The target is methylated-DNA--protein-cysteine methyltransferase from Dickeya.

Target sequence: MATQQLDCPDSFPWRYADVTAADGCVTSVLFSNEQKPTRPDAVTQACCQQLQAYFAGQRTTFDLPLHQDATPFRRQVYARLLDIGYGVTRTYQQIAAAVGNPNGSRAVGMASSKNQISIIVPCHRVIATSGALTGYAGGLATKQWLLEHERRYAVSTATMSATIGAGADADAAPAGNRPL

Starting minibinder sequence: SEIEGYEEELRRYRATVARLEARARRAGGARRRLLEDVAFDLFLMIDQAAKGIRRYRRLQREGSPDGVRRMLAIIRADFEVMRAVAAINLARVQ

Folding the sequences together gives this model.
């Protein structure tokens, strides 16, 4: 079992992201405020590098081997979470429909709350139909931070693209108004 | 203490969830579903907040002063978000 800690940005609620890997796969990304002895390997190093780029706004997708123990239902839910794009949100009901159980939004909520691979398996991108933030293993403030981080960089990228295009056409609306 | 205040706040939210569940049992149709949804959203928030408080108390016994201070800041921020979310959801079911 390999472990490594990544320093989180100063504005992030937690000091560290704690990465665990086993059998060539990332098995957890959890948050902490305590420095710990670590035993890094190539997988934890790749994970920390990709998470560092994510926090810097330079990376929107992850290319890492992942494994967490889960029931067949939870595995289906996590697979559909991985389909949610950067800066995009889905409702628990939408995920329930996507796994073939449209009445199972509460079961999706419970499955999301048990996710062990924070950020990379993006349970922070699932919200209530009302728009409310309900559950997140790292806390609601952390979920809010992650959503705002992704909105900022998605909006900034869209605003930059729209500004370049809008310089040639007065009809263009700023793409920076796209919702999270 | 500040943590004891948060624990009391969670007890009040748990009582609120119980009242919403009782109202849902007496309701039908769309009203029942709304009450059940609000109760479940609050339950999830309470569950996560309670875990945060347990982590704080463990850190008081075992962790560094900096770790304890940061965990308390996280709990403060979580309760600010939770109060805002609870206010919106409770307004939906007056």
């Amino acid at each position: 079992m390999a472990t490594q800690q990544l320093d989180c940005p100063d504005s992030f609620p937690w000091r560290y992201a704690d990465v665990t890997a086993a059998d060539g796969c990332v098995t957890s990304v959890l948050f902490s405020n305590e420095q710990k002895p670590t035993r890094p390997d190539a997988v934890t190093q790749a994970c920390c590098q990709q998470l560092q780029a994510y926090f810097a706004g330079q990376r929107t997708t992850f290319d890492l081997p992942l494994h967490q123990d889960a029931t067949p239902f939870r595995r289906q839910v996590y697979a559909r979470l991985l389909d949610i794009g950067y800066g995009v949100t889905r409702t628990y009901q939408q995920i329930a429909a996507a796994v073939g159980n449209p009445n199972g939004s509460r079961a999706v909520g419970m499955a999301s709350s048990k996710n062990q691979i924070s950020i990379i398996v993006p349970c922070h991108r699932v919200i209530a139909t009302s728009g409310a933030l309900t559950g997140y293993a790292g806390g609601l403030a952390t979920k809010q931070w992650l959503l705002e981080h992704e909105r900022r960089y998605a909006v900034s990228t869209a605003t930059m693209s729209a500004t370049i295009g809008a310089g040639a056409d007065a009809d263009a609306a700023p793409a920076g108004n796209r919702p999270l | 203490s500040e943590i004891e205040g948060y624990e009391e706040e969670l007890r009040r939210y748990r009582a609120t969830v119980a009242r919403l569940e009782a109202r849902a049992r007496r309701a039908g149709g769309a009203r029942r579903r709304l009450l059940e949804d609000v109760a479940f959203d609050l339950f999830l928030m309470i569950d996560q907040a309670a875990k945060g408080i347990r982590r704080y108390r463990r850190l008081q016994r075992e962790g560094s002063p900096d770790g304890v201070r940061r965990m308390l800041a996280i709990i403060r921020a979580d309760f600010e978000v939770m109060r805002a979310v609870a206010a919106i959801n409770l307004a939906r079911v007056q």

All structures and binding outcomes here are computed predictions, not measurements.

When V85→N is introduced into the starting binder, predicted binding improves greatly. Valine, on helix 3, only grazes the target's loop residues A132 and L133, whereas asparagine rests against both and hydrogen-bonds to the L133 backbone. The binder's M45 also gains a backbone hydrogen bond to target T134, M82 replaces it against target L140, and binder R92 reaches target S130. Replacing valine may let the whole region settle better against this loop. The variant becomes the current lead.

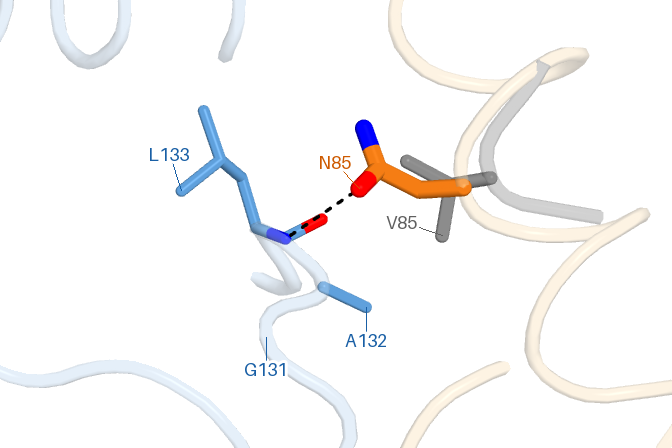
V85→N beside target G131, A132 and L133, with the old side chain in gray, the new one in orange and target residues in blue. Here and below, any dashes link polar atoms that lie close in one sampled model; some don't hold up in repeat predictions, and the text doesn't count them.

For the variant with M71→Q and N85→S, predicted affinity holds steady. Serine keeps the hydrogen bond to target L133, while glutamine gives up most of methionine's contact with target W14. Changes elsewhere, including a new salt bridge from binder R58 to target E34, may compensate. Neither substitution is kept.

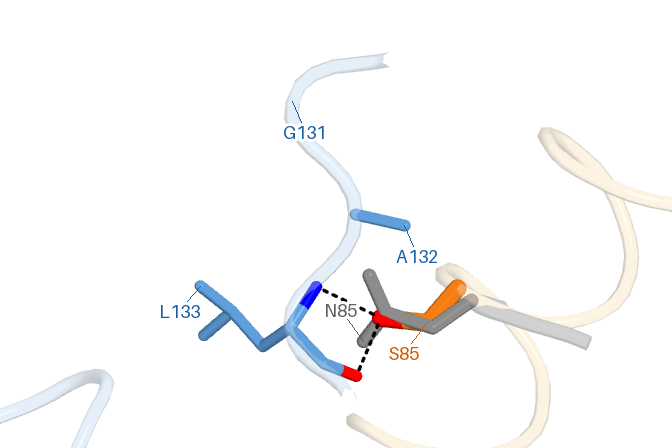
N85→S beside target G131, A132 and L133.

The sequence containing Q48→I and M71→V is predicted to bind far more loosely, and is set aside. In the current lead, Q48 on helix 2 hydrogen-bonds to the backbone of target Y136 and A137, and M71 lies against target W14. The variant cannot be placed reliably on the target. Isoleucine's inability to make those bonds is a plausible cause, but the shorter side chain at 71 may contribute.

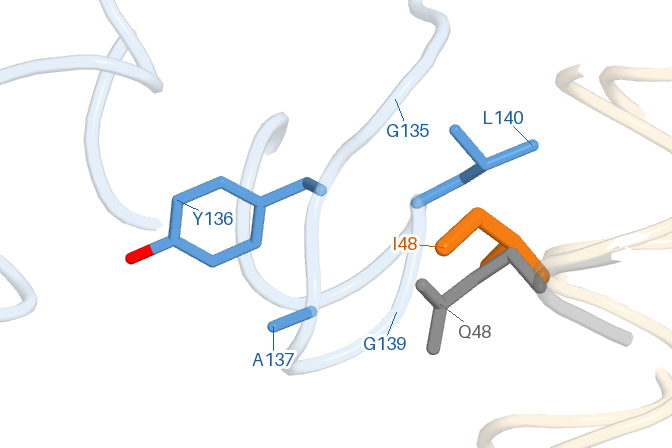
Q48→I among target G135, Y136, A137, G139 and L140.

The binder bearing V81→D falls far below the current lead in the prediction and is dropped. Valine on helix 3 sits against target L140 and A141, and with aspartate no dependable bound arrangement emerges. Burying a carboxylate against these nonpolar side chains would probably cost it its water with no charged partner in return.

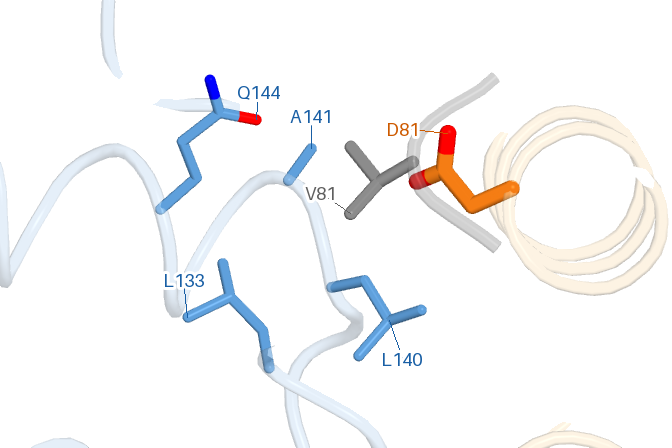
V81→D near target L133, L140, A141 and Q144.

According to the prediction, A77→D with D78→I makes the binder far worse at holding the target. Binder A77 only brushes target A141, but D78 hydrogen-bonds to the backbone of target L140 and A141, at the start of a helix, where exposed amide groups typically welcome a carboxylate. The variant's placement is uncertain. Losing those bonds is a likely cost, although the charge at 77 could also do harm. The pair is discarded.

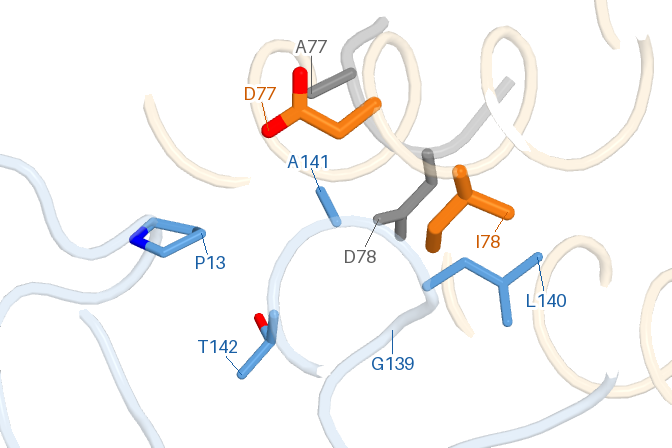
D78→I and A77→D, laid onto the earlier design's pose, near target P13, G139, L140, A141 and T142.

When I88→S enters the current lead, modelled binding weakens, so isoleucine stays. This helix 3 residue makes only glancing contact with target S130, and serine has no lasting partner. Farther away, binder F40 loses target M110, and Q48 loses part of its hold on target Y136 and A137. The local contacts explain little, and the effect may lie in how the helices sit.

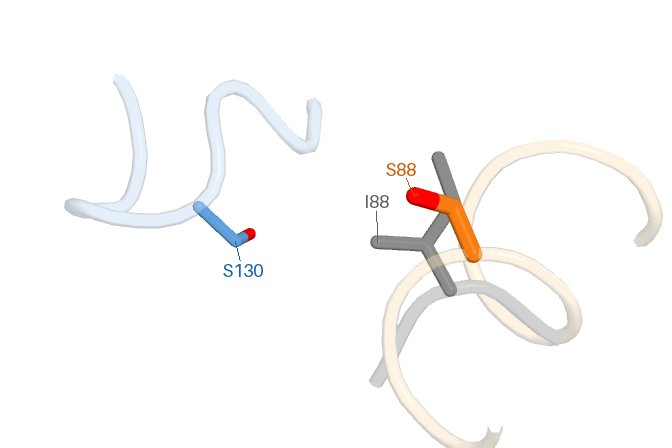
I88→S near target S130.

For the variant with S64→T and N89→E, computed affinity improves. On helix 3, glutamate preserves asparagine's hydrogen bond to target S130 and adds contact with target A132. Binder loop position 64 has no persistent partner with either residue in this comparison. Glutamate's longer reach is the more visible explanation, but the trial does not separate the two substitutions. Both pass into the current lead.

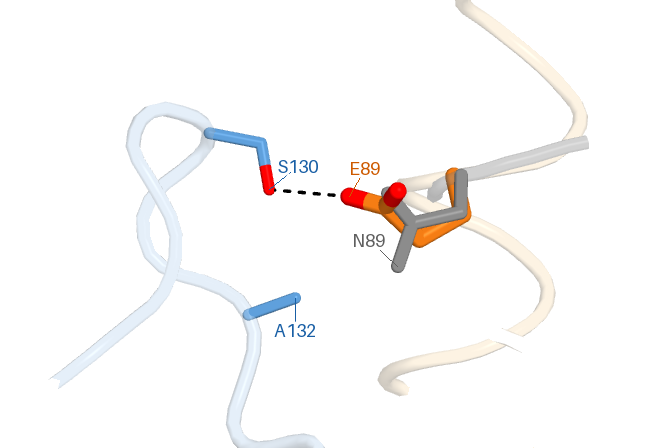
N89→E beside target S130 and A132.

The sequence containing Q48→E and N85→H is expected to bind about as tightly as the current lead, and is not adopted. Histidine reproduces asparagine's contacts with target A132 and L133, including the hydrogen bond. Glutamate loses glutamine's bond to the target Y136 backbone but lies along G135, Y136 and A137, which may offset the loss.

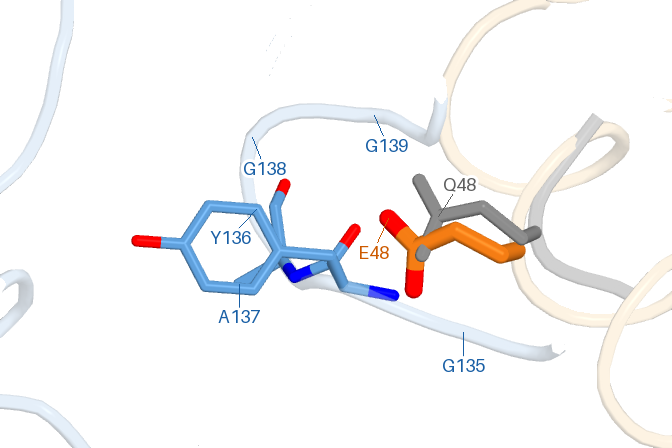
Q48→E along the target segment from G135 to G139.

The binder bearing R55→W and I74→M underperforms the current lead in the prediction and is not retained. Methionine on helix 3 touches target P13 and W14 just as isoleucine does. On helix 2, however, arginine leans on target W14 and hydrogen-bonds to the target F31 backbone, while tryptophan finds no stable contact. This suggests, without proving, that the cost arises at position 55.

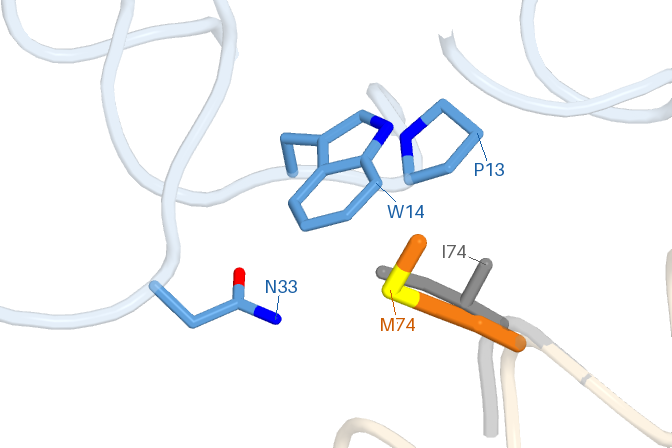
I74→M near target P13, W14 and N33.

According to the prediction, N85→G makes the binder no better or worse at holding the target. Glycine loses the hydrogen bond to target L133 and scarcely reaches A132, while binder V81 gains contact with L133. The bond thus appears dispensable in this background, and the earlier gain may owe more to removing an ill-fitting branched valine than to adding asparagine. The current lead keeps N85.

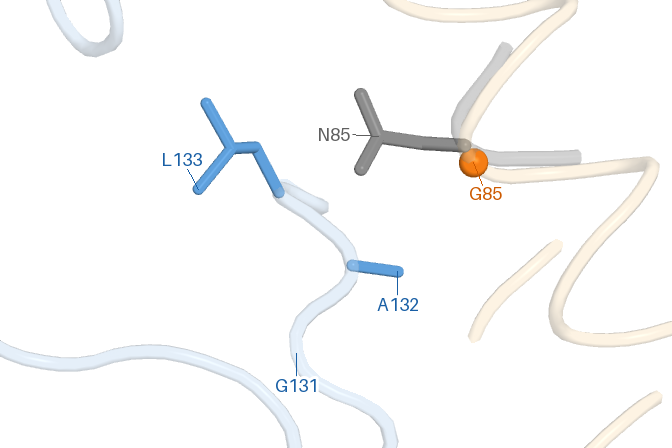
N85→G beside target G131, A132 and L133.

When F40→D and R70→Y are introduced together, predicted binding is essentially unchanged. Aspartate on helix 2 stays against target R106 and forms a salt bridge with it, as does binder E21, but binder E36 loses its backbone hydrogen bond to that arginine. Tyrosine on helix 3 takes over the existing contacts with target R15 and N33. Gains and losses seem to balance, and neither substitution is carried forward.

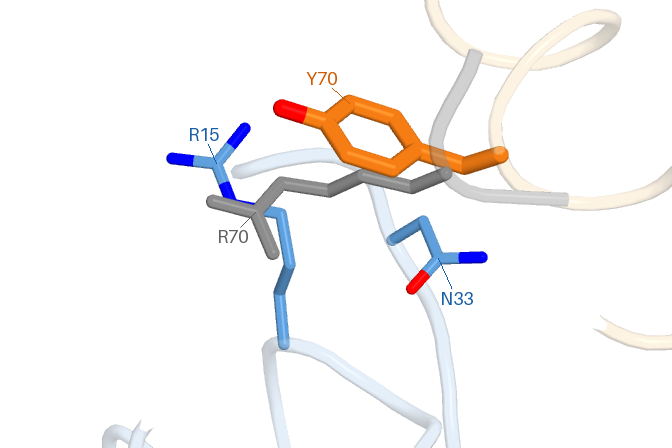
R70→Y beside target R15 and N33.

For the R70→W variant, modelled affinity stays level, and the current lead stands. Tryptophan rests on target R15 and N33 as arginine does. Removing a positive charge beside R15 brings no evident benefit, which suggests that this site accepts large side chains whether charged or aromatic.

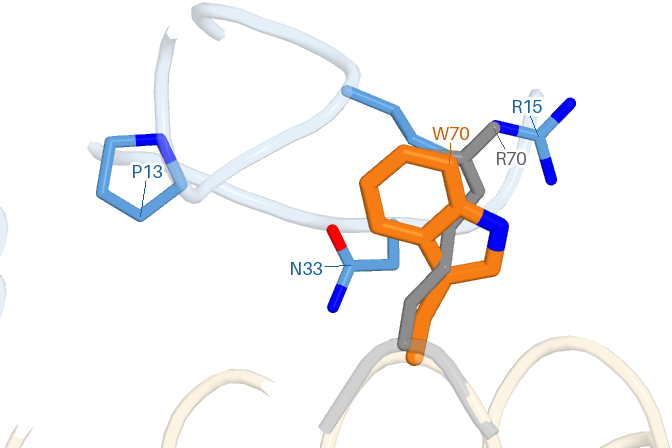
R70→W near target P13, R15 and N33.

The sequence containing D37→E and Q48→T, both on helix 2, is predicted to bind more tightly and becomes the current lead. Threonine keeps the hydrogen bond to the target Y136 backbone and adds contact with G139 and L140, while binder L44 gains target G109. Position 37 remains peripheral, now skimming target T129 as well as R106. Threonine's pairing of a hydroxyl with a methyl group plausibly suits this mix of backbone and nonpolar surface, though its effect is not isolated.

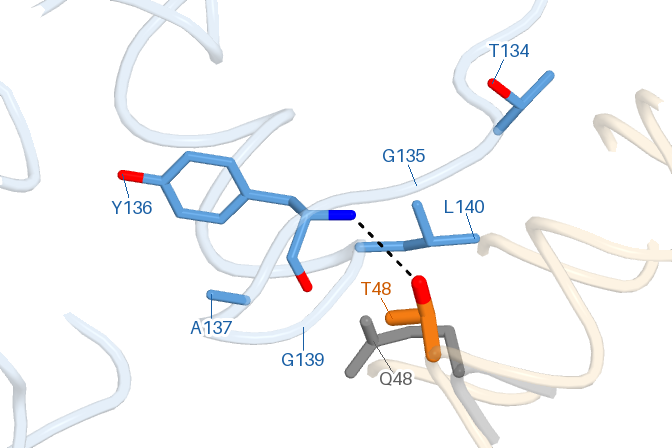
Q48→T among target T134, G135, Y136, A137, G139 and L140.

The binder bearing G67→E performs like the current lead in the prediction. Glycine on helix 3 hardly meets target N33 and E34, whereas glutamate lies against E34. Binder T64, which in the current lead now touches and hydrogen-bonds to E34, loses those interactions. One contact apparently replaces another, and glycine is retained.

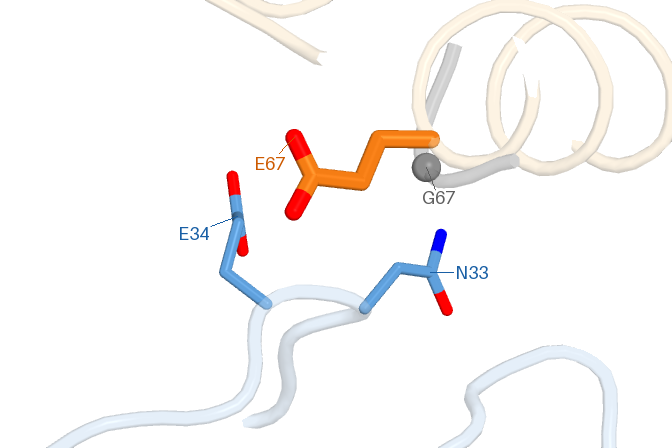
G67→E beside target N33 and E34.

By the prediction, F43→I with R70→W leaves the binder's hold on the target about the same. Tryptophan adds hydrogen bonds to target N33 and the P13 backbone. Isoleucine on helix 2 loses phenylalanine's faint contact with target M110, and binder L59 parts from target E34. The extra bonds yield no apparent net gain, and the pair is left out.

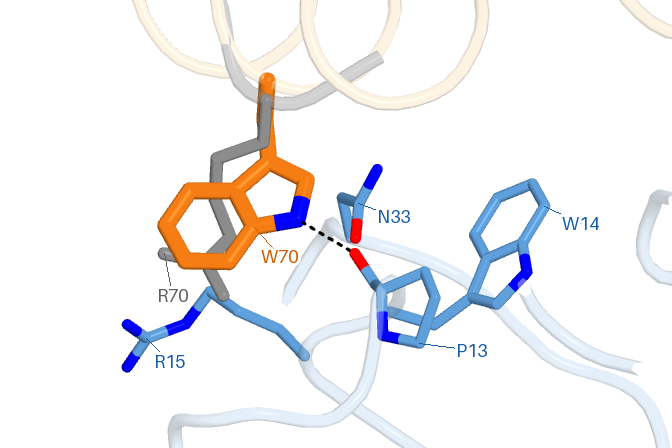
R70→W among target P13, W14, R15 and N33.

When F40→D alone is introduced into the current lead, computed binding is essentially unchanged. Binder D40 and E21 again form salt bridges with target R106 as the E36 backbone bond disappears. Position 40 loses target M110, but binder F43 now lies against both M110 and R106. Charge pairing seems to serve about as well as aromatic packing here, and F40 remains.

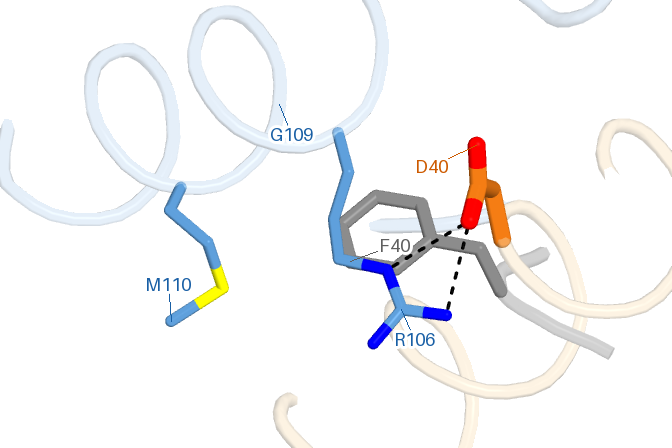
F40→D near target R106, G109 and M110.

For the E37→L variant, predicted affinity holds steady. Leucine, like glutamate, only skirts target R106 and T129, so the charge at this position seems to matter little. That points indirectly to T48 as the source of their shared improvement. The substitution is not kept.

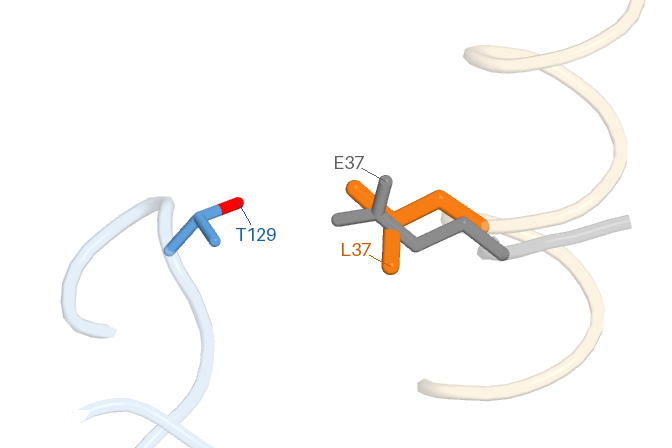
E37→L near target T129.

The best design overall carries D37→E, Q48→T, S64→T, V85→N and N89→E. It is predicted to bind far better than the start, and its interface is modelled with confidence.

Its sequence: SEIEGYEEELRRYRATVARLEARARRAGGARRRLLEEVAFDLFLMIDTAAKGIRRYRRLQREGTPDGVRRMLAIIRADFEVMRANAAIELARVQ

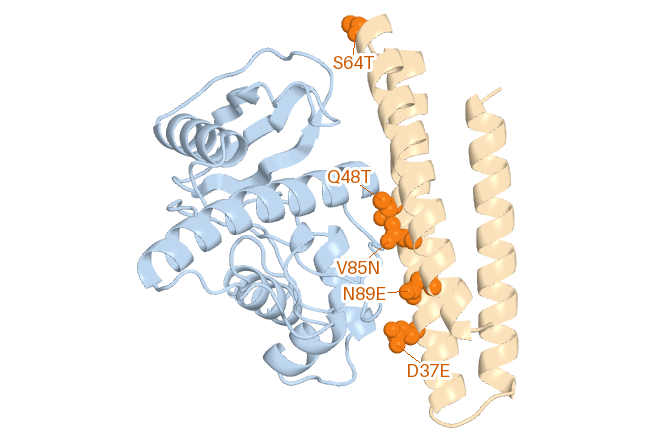
The whole final complex, with the target in pale blue, the binder in pale orange and side chains that differ from the start as orange spheres.

The predictions favor a binder whose helices 2 and 3 fit closely along the target from S130 to A141, where many hydrogen-bond partners are backbone groups. On the binder, they favor nonpolar valine at 81 against target L140 and A141, and asparagine over valine at 85, where glycine and, in paired substitutions, serine and histidine do about as well. With the caution due to paired changes, they also favor a polar residue at 48, preferably threonine, aspartate at 78 facing the start of the target helix, glutamate at 89 beside target S130 together with threonine at 64, and arginine at 55 against target W14. Isoleucine at 88 is worth keeping despite its slight contact.

Binder positions 37, 40, 67 and 70 accept the alternatives tried, and added salt bridges or hydrogen bonds at 40 and 70 bring no clear predicted gain. The changes to avoid are aspartate at 81, serine at 88, and the combinations that put isoleucine at 48 or 78 or tryptophan at 55, each of which removes a side chain that hydrogen-bonds to the target's backbone.